# Substitutions in a nanobody designed against SecB

The target is the protein-export chaperone SecB from Dysosmobacter.

Target sequence: MNMENNCILKLNHLLFDEITFNRVNFKSKNDLQVEFGFAFNKRENGEFVSSIRIIGTKKDEYNFVVRASGYFQISEAVEDSDILIQQNAIAIVFPYIRSQISLLTAQPEVDPVILPPMNIAQMVKESIENQHKTESSTTN

Starting nanobody, numbered sequentially: QVQLVESGGGLVRTGGSLRLSCAASGSDLSSSYWKWYRQAPGLQREWIATIWPNGYTNYASSVEGRFTGSRENEETVYLYLNNLEPEDTAVYYCEVIVVRVFEDYWGQGTQVTVSS

Co-folded model of the target and the binder:
Amino acid sequence: MNMENNCILKLNHLLFDEITFNRVNFKSKNDLQVEFGFAFNKRENGEFVSSIRIIGTKKDEYNFVVRASGYFQISEAVEDSDILIQQNAIAIVFPYIRSQISLLTAQPEVDPVILPPMNIAQMVKESIENQHKTESSTTN
Amino acid sequence: QVQLVESGGGLVRTGGSLRLSCAASGSDLSSSYWKWYRQAPGLQREWIATIWPNGYTNYASSVEGRFTGSRENEETVYLYLNNLEPEDTAVYYCEVIVVRVFEDYWGQGTQVTVSS
């Protein structure tokens, strides 16, 4: 983690809002399907919340959901770099999600899941663009 | 943005059955999962079922064996209520959780009334 990036963002709290694992049957040979969602909610006085939600589905074996939120404080002059701040905040929260999924799947009769390194910046960028496109389509 | 409409509620006698439906429109729901809740007057909202993307459904113990949830398609889910009792009288709500856009949507609810 770059010290310069940490000076701009201070993580005050990290919470797991939801951790759910539901086993439906014995081990299967189906692939695990995962989807991520990201959220960024501005608050007052340079505070904001960045959240990650992941759903995992392994057909005929299990489902899981993990949701985590990081509560951040940022110094002033932030508005012009919102995308970069969102990317950095999610990058701080993401390792906690990865660790929690590893723990959830470190049990008997489950193949362990370790999420690979991912391009967080690109994933956040795509998430924001998809939300923007959806809103434009609705308004016609 | 997603709009949810519950329907299928009504008045039914004890031992009767109803099918509730929840239909969504307005967004891509491919990564969504759904929950059913109910709220009787003066009580807290009670979770009753979760319908996962692969069609598997979890139930609260209070309704297991009597209620069945199913997913018709990406935009519609059902809740079959069987062997209804007066204690099942409540407003029934559905929620859709759309993971990819990090949005949770609720319907306005549908009333179920079970008479003696």

All structures and binding effects here are model predictions, and experiments might show something different.

## Round 1: Pro53Glu

In a word, the prediction for Pro53Glu is worse, and by a wide margin. The binder's CDR2 proline packs against target Ile55, whereas the variant cannot be placed reliably on SecB. A flexible, charged residue may suit neither the loop nor this hydrophobic neighbour. The starting design remains the template, the best design so far.

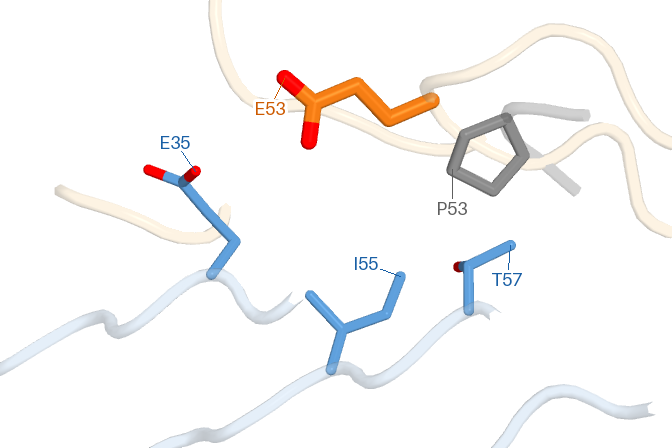
Pro53Glu beside target Glu35, Ile55 and Thr57, with the old side chain in gray, the new one in orange and target residues in blue. In every panel, a dashed line is a polar contact in that particular model; the text goes by what most predictions agree on, which may be fewer bonds.

## Round 2: Ser31Tyr + Val101Leu

Following Ser31Tyr + Val101Leu, the complex shows improved predicted binding. In CDR1, Tyr31 keeps the serine's contact with target Glu35 and also reaches target Gln33, adding packing and a hydrogen bond. In CDR3, Leu101 gives up packing and a backbone hydrogen bond with target Gln131 and only grazes target Thr134. The tyrosine's reach is the likelier benefit, though neither substitution is isolated. Both enter the template.

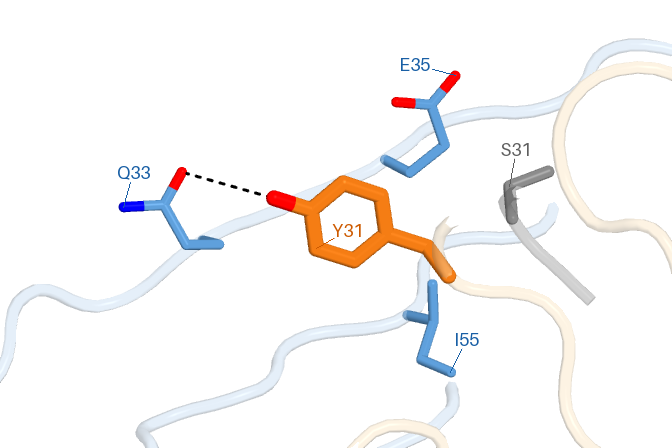
Ser31Tyr with target Gln33, Glu35 and Ile55.

## Round 3: Ile97Val + Phe102Tyr

Introduced into the template, Ile97Val + Phe102Tyr leaves predicted binding essentially unaltered. Both CDR3 substitutions preserve their contacts: Val97 still meets target Arg53, and the ring at 102 covers target Gly37, Phe38, Ala39, Ser51, Ile52, Arg53 and Arg67. Binder Val99 gains a backbone hydrogen bond with target Gly37, without net benefit. Neither substitution is kept.

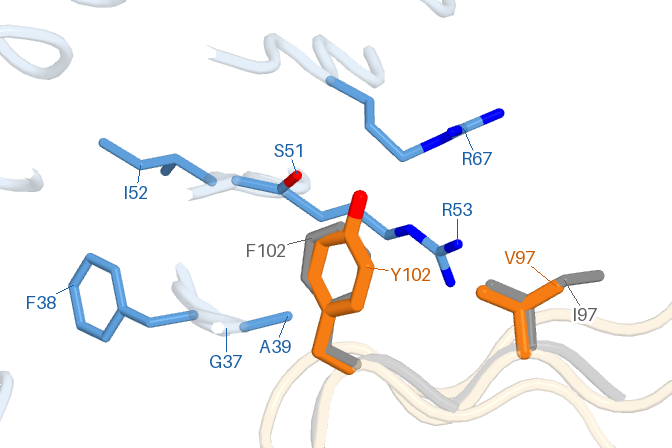
Ile97Val + Phe102Tyr with target Gly37, Phe38, Ala39, Ser51, Ile52, Arg53 and Arg67.

## Round 4: Asn58Asp + Arg100Glu

With Asn58Asp + Arg100Glu present, the binder's hold is predicted to loosen sharply. In the template, CDR2 Asn58 only brushes target Asn22, but CDR3 Arg100 forms a salt bridge with target Glu35. The variant has no reliable binding mode. Placing one acid against another is a plausible cause, although Asp58 may contribute. The pair is discarded.

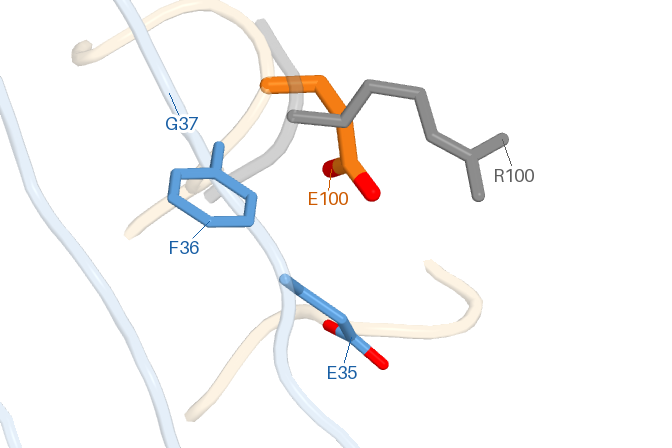
Arg100Glu with target Glu35, Phe36 and Gly37.

## Round 5: Tyr31Thr + Phe102Gln

The computed verdict on Tyr31Thr + Phe102Gln is much worse. Binder Thr31 loses target Gln33. Binder Gln102 hydrogen-bonds to the backbone of target Phe38 but no longer reaches Ser51, Ile52, Arg53 or Arg67. Binder Val99 also leaves target Arg53. A new salt bridge between binder Lys35 and target Glu18 apparently cannot offset the lost packing, and the template stands.

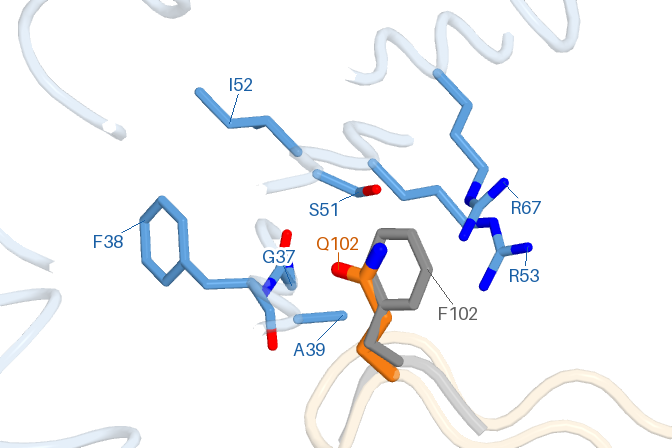
Phe102Gln with target Gly37, Phe38, Ala39, Ser51, Ile52, Arg53 and Arg67.

## Round 6: Tyr56Ile + Phe102Gln

After Tyr56Ile + Phe102Gln, the modelled complex shows impaired binding. In CDR2, Ile56 retains target Val24 and adds Tyr62, and binder Tyr33 and Trp52 rearrange their contacts. Binder Gln102 again covers only target Gly37, Phe38 and Ala39. Two declines sharing this substitution suggest that the site needs a broad aromatic face. The pair is not adopted.

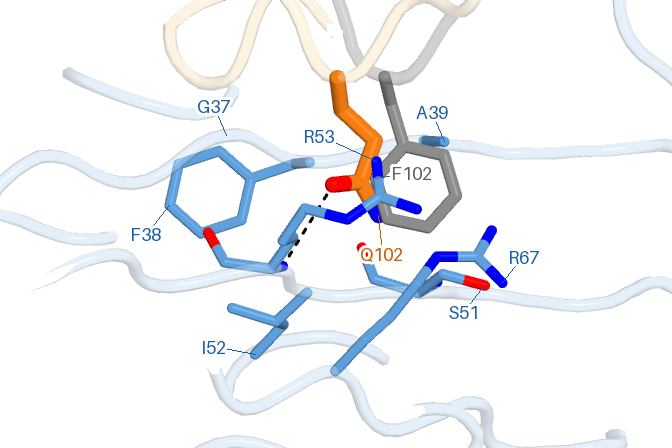
Phe102Gln shown against target Gly37 to Ala39, Ser51 to Arg53, and Arg67.

## Round 7: Asn54His + Phe102Tyr

Swapped into the template, Asn54His + Phe102Tyr boosts predicted binding. In CDR2, His54 keeps target Thr57 and trades a hydrogen bond with target Asn63 for packing against Lys59. Binder Tyr102 preserves the phenylalanine's contacts, and the backbone bond from binder Val99 to target Gly37 reappears, while binder Tyr33 loses a hydrogen bond to target Glu18. Since Tyr102 gave no gain alongside Val97, the histidine is the more probable contributor. Both are carried forward.

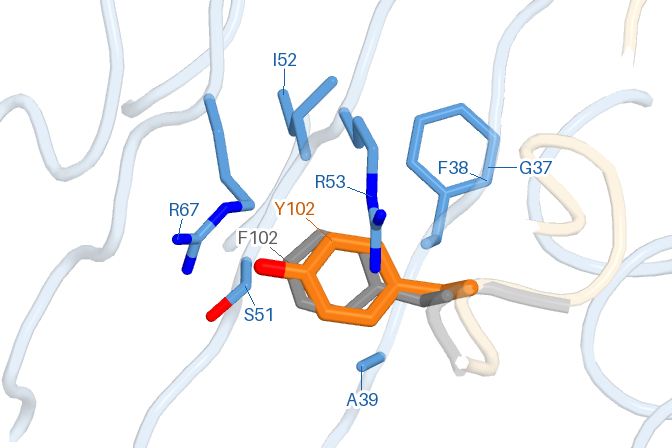
Phe102Tyr with target Gly37, Phe38, Ala39, Ser51, Ile52, Arg53 and Arg67.

## Round 8: Arg100Asn

Once Arg100Asn is present, the binder's grip is expected to weaken greatly. Asparagine still touches target Glu35 but cannot form the salt bridge, and neighbouring binder Val99 loses its backbone bond to target Gly37. The arginine may therefore both complement the acid and help seat CDR3 along the target strand. It stays in the template.

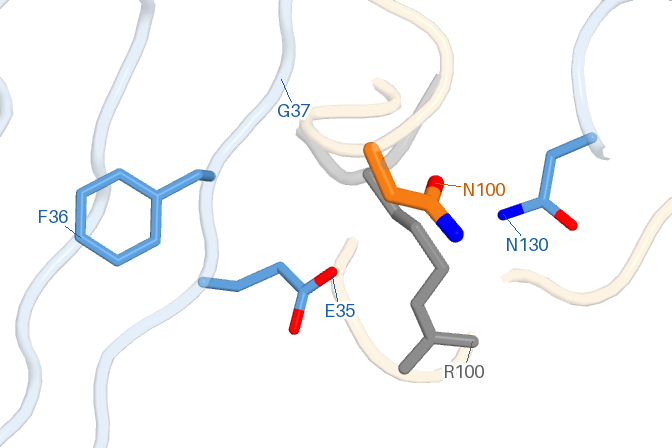
Arg100Asn with target Glu35, Phe36, Gly37 and Asn130.

## Round 9: Thr57Val

Summed up in a word, Thr57Val is neutral in the prediction. Neither side chain at this CDR2 position makes lasting contact with SecB, so exchanging a hydroxyl for a methyl group presumably matters little. The threonine is retained.

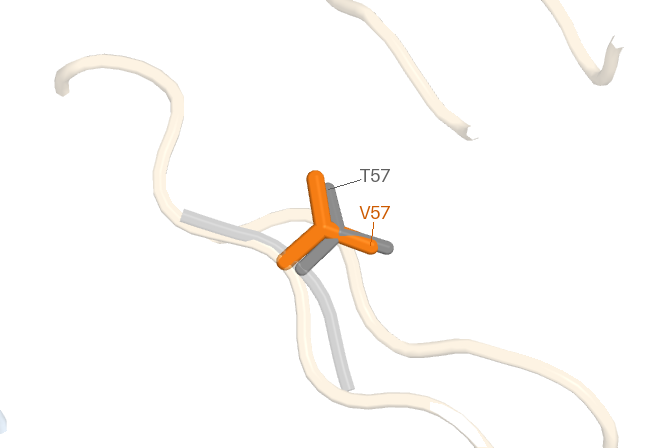
Thr57Val, with no target residue near enough to be drawn.

## Round 10: His54Tyr

Following His54Tyr, the complex is predicted to bind better. The tyrosine has the same partners as the histidine, target Thr57 and Lys59, and binder Tyr31 loses its hydrogen bond to target Gln33, so the contacts alone do not explain the gain. The larger ring may lie more fully against the threonine and the lysine's aliphatic stem. Tyr54 joins the template.

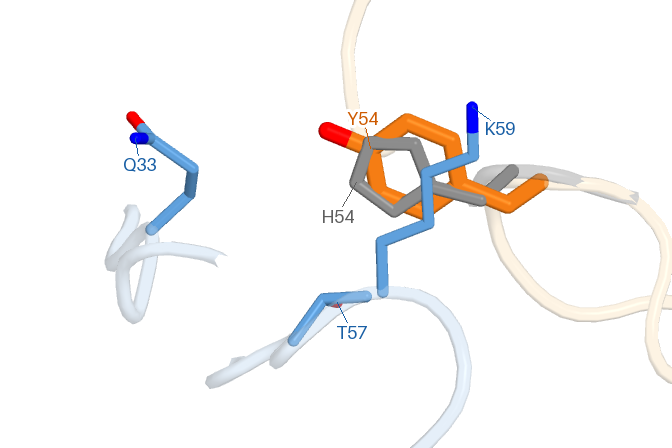
His54Tyr with target Gln33, Thr57 and Lys59.

## Round 11: Tyr56Phe + Glu103Ser

Placed in the template, Tyr56Phe + Glu103Ser makes no appreciable difference to computed binding. Binder Phe56 keeps target Val24 and adds Asn22, while binder Val99 loses target Ile54. CDR3 position 103 only skims target Arg53 with either side chain. The tyrosine's hydroxyl and the glutamate's charge both appear dispensable, but the template is left as it is.

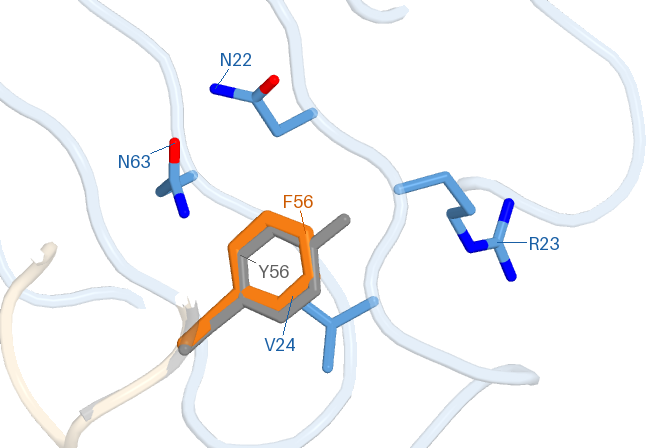
Tyr56Phe with target Asn22, Arg23, Val24 and Asn63.

## Round 12: Tyr54Arg

With Tyr54Arg in place, the modelled hold slackens markedly. The arginine leaves target Thr57, hydrogen-bonds to target Gln33 and remains against Lys59, where like charges may repel. The binder shifts on the target, and its Val99 loses both the backbone bond to target Gly37 and packing with Ile54. The substitution is rejected.

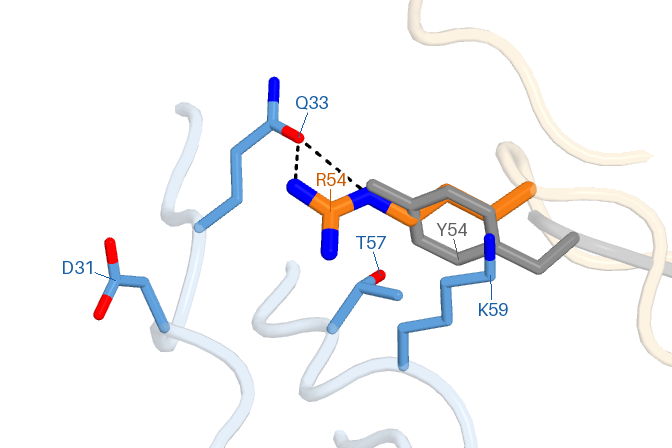
Tyr54Arg with target Asp31, Gln33, Thr57 and Lys59.

## Round 13: Tyr54Asn + Arg100Lys

The one-word prediction for Tyr54Asn + Arg100Lys is worse. Binder Asn54 touches target Thr57 but not Lys59, and binder Lys100, despite its charge, meets target Glu35 without a salt bridge. Binder Tyr31 regains its hydrogen bond to target Gln33, while binder Val99 loses target Ile54. Either substitution could account for the decline, and neither is kept.

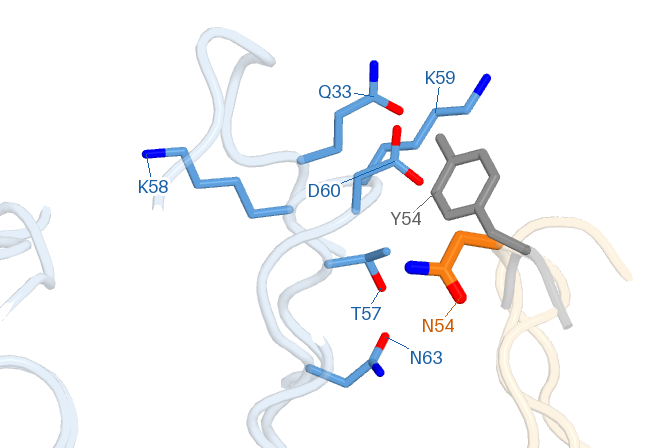
Tyr54Asn with target Gln33, Thr57, Lys58, Lys59, Asp60 and Asn63.

## Round 14: Tyr54Arg + Arg100Thr

After Tyr54Arg + Arg100Thr, the complex shows severely impaired predicted binding. No dependable placement emerges for this variant, which removes both the ring beside target Thr57 and Lys59 and the arginine paired with target Glu35. Tyr54Arg is damaging alone, so the threonine's share is unknown. The template is unchanged.

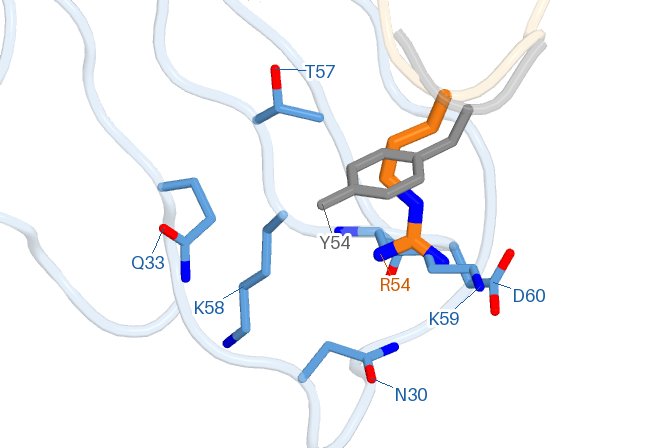
Tyr54Arg laid onto the template's pose, with target Asn30, Gln33, Thr57, Lys58, Lys59 and Asp60.

## Round 15: Lys35Tyr

Swapped into the template, Lys35Tyr greatly impairs predicted binding. This CDR1 lysine makes only marginal contact with target Glu18, yet the variant has no well-defined position on SecB. So faint a contact hardly explains the result; the ring may crowd nearby binder residues, or the lost charge may matter at a distance. The lysine remains.

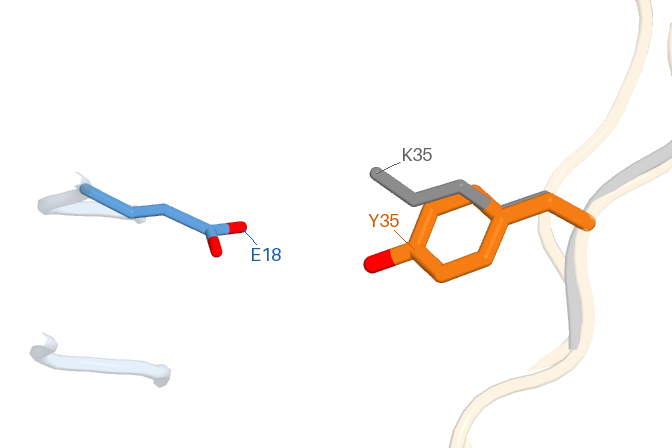
Lys35Tyr laid onto the template's pose, with target Glu18.

## Round 16: Tyr54Leu + Leu101Ala

When Tyr54Leu + Leu101Ala is present, the binder's hold is expected to loosen considerably. Binder Leu54 still meets target Thr57 and Lys59, though without a flat ring. Binder Ala101 loses packing against target Thr134 and only brushes Gln131, and binder Val99 loses target Ile54. Reduced contact surface at either substituted position could be responsible. The pair is dropped.

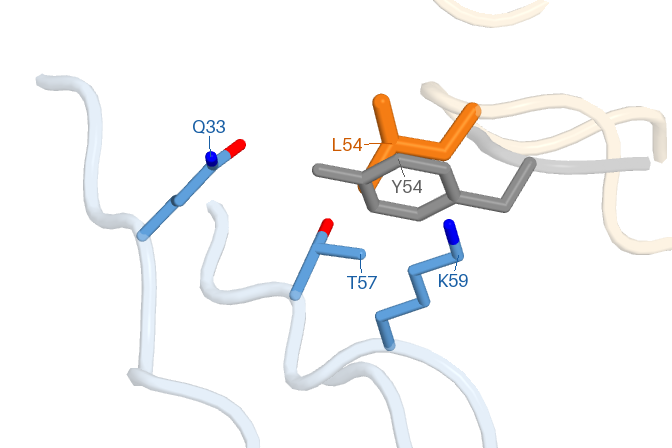
Tyr54Leu with target Gln33, Thr57 and Lys59.

## Round 17: Tyr31Leu + Tyr56Glu

In a word, Tyr31Leu + Tyr56Glu is predicted to be better. Binder Leu31 packs against target Glu35 as well as Gln33. Binder Glu56 keeps target Val24 and hydrogen-bonds to the backbone of target Asp60, despite the nearby like charge. Elsewhere in CDR2, Trp52 and Asn58 gain hydrogen bonds to target Asn22, and Pro53 reaches target Thr57.

These gains, which cannot be assigned to either substitution, seem to outweigh the losses at target Glu35: packing by binder Val99 and the salt bridge from binder Arg100. That bridge alone is thus unlikely to explain the arginine's value. Both substitutions are kept.

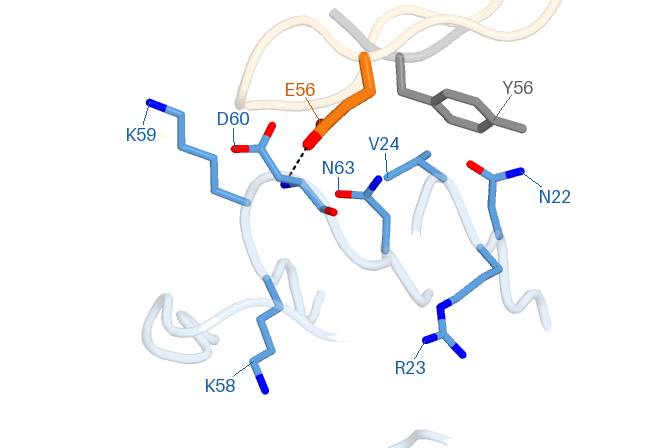
Tyr56Glu with target Asn22, Arg23, Val24, Lys58, Lys59, Asp60 and Asn63.

## The resulting design

The best design overall carries Ser31Leu + Asn54Tyr + Tyr56Glu + Val101Leu + Phe102Tyr. It is predicted to bind far better than the starting nanobody, through a confidently modelled interface.

Final sequence: QVQLVESGGGLVRTGGSLRLSCAASGSDLSLSYWKWYRQAPGLQREWIATIWPYGETNYASSVEGRFTGSRENEETVYLYLNNLEPEDTAVYYCEVIVVRLYEDYWGQGTQVTVSS

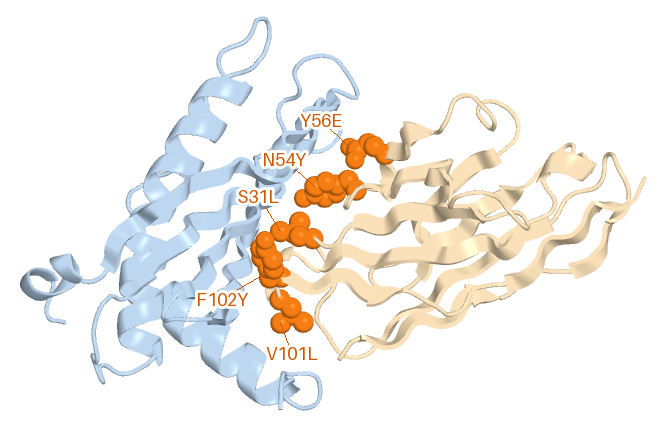
The final complex, with the target in pale blue, the binder in pale orange and side chains that differ from the start as orange spheres.

## What the predictions favor against SecB

In CDR3, the predictions favor an aromatic ring at 102, phenylalanine or tyrosine, spanning the target strands at Gly37 to Ala39 and Ser51 to Arg53. Binder Val99 bonds to the target backbone at Gly37, while binder Ile97 and Asp104 engage target Arg53. Arginine is preferred at 100, beside target Glu35: every variant replacing it fares worse, although only asparagine is tested alone.

In CDR1 and CDR2, binder Tyr33, Trp52 and Pro53 cover target Ile55. The predictions favor a ring at 54, ideally tyrosine, against target Thr57 and Lys59, and a side chain at 31 large enough to reach target Gln33. Binder position 56 tolerates either an aromatic residue or glutamate, and position 57 accepts valine in place of threonine.

The substitutions to avoid, on these predictions, are glutamate at binder position 53, arginine at 54, tyrosine at 35, asparagine at 100 and probably glutamine at 102.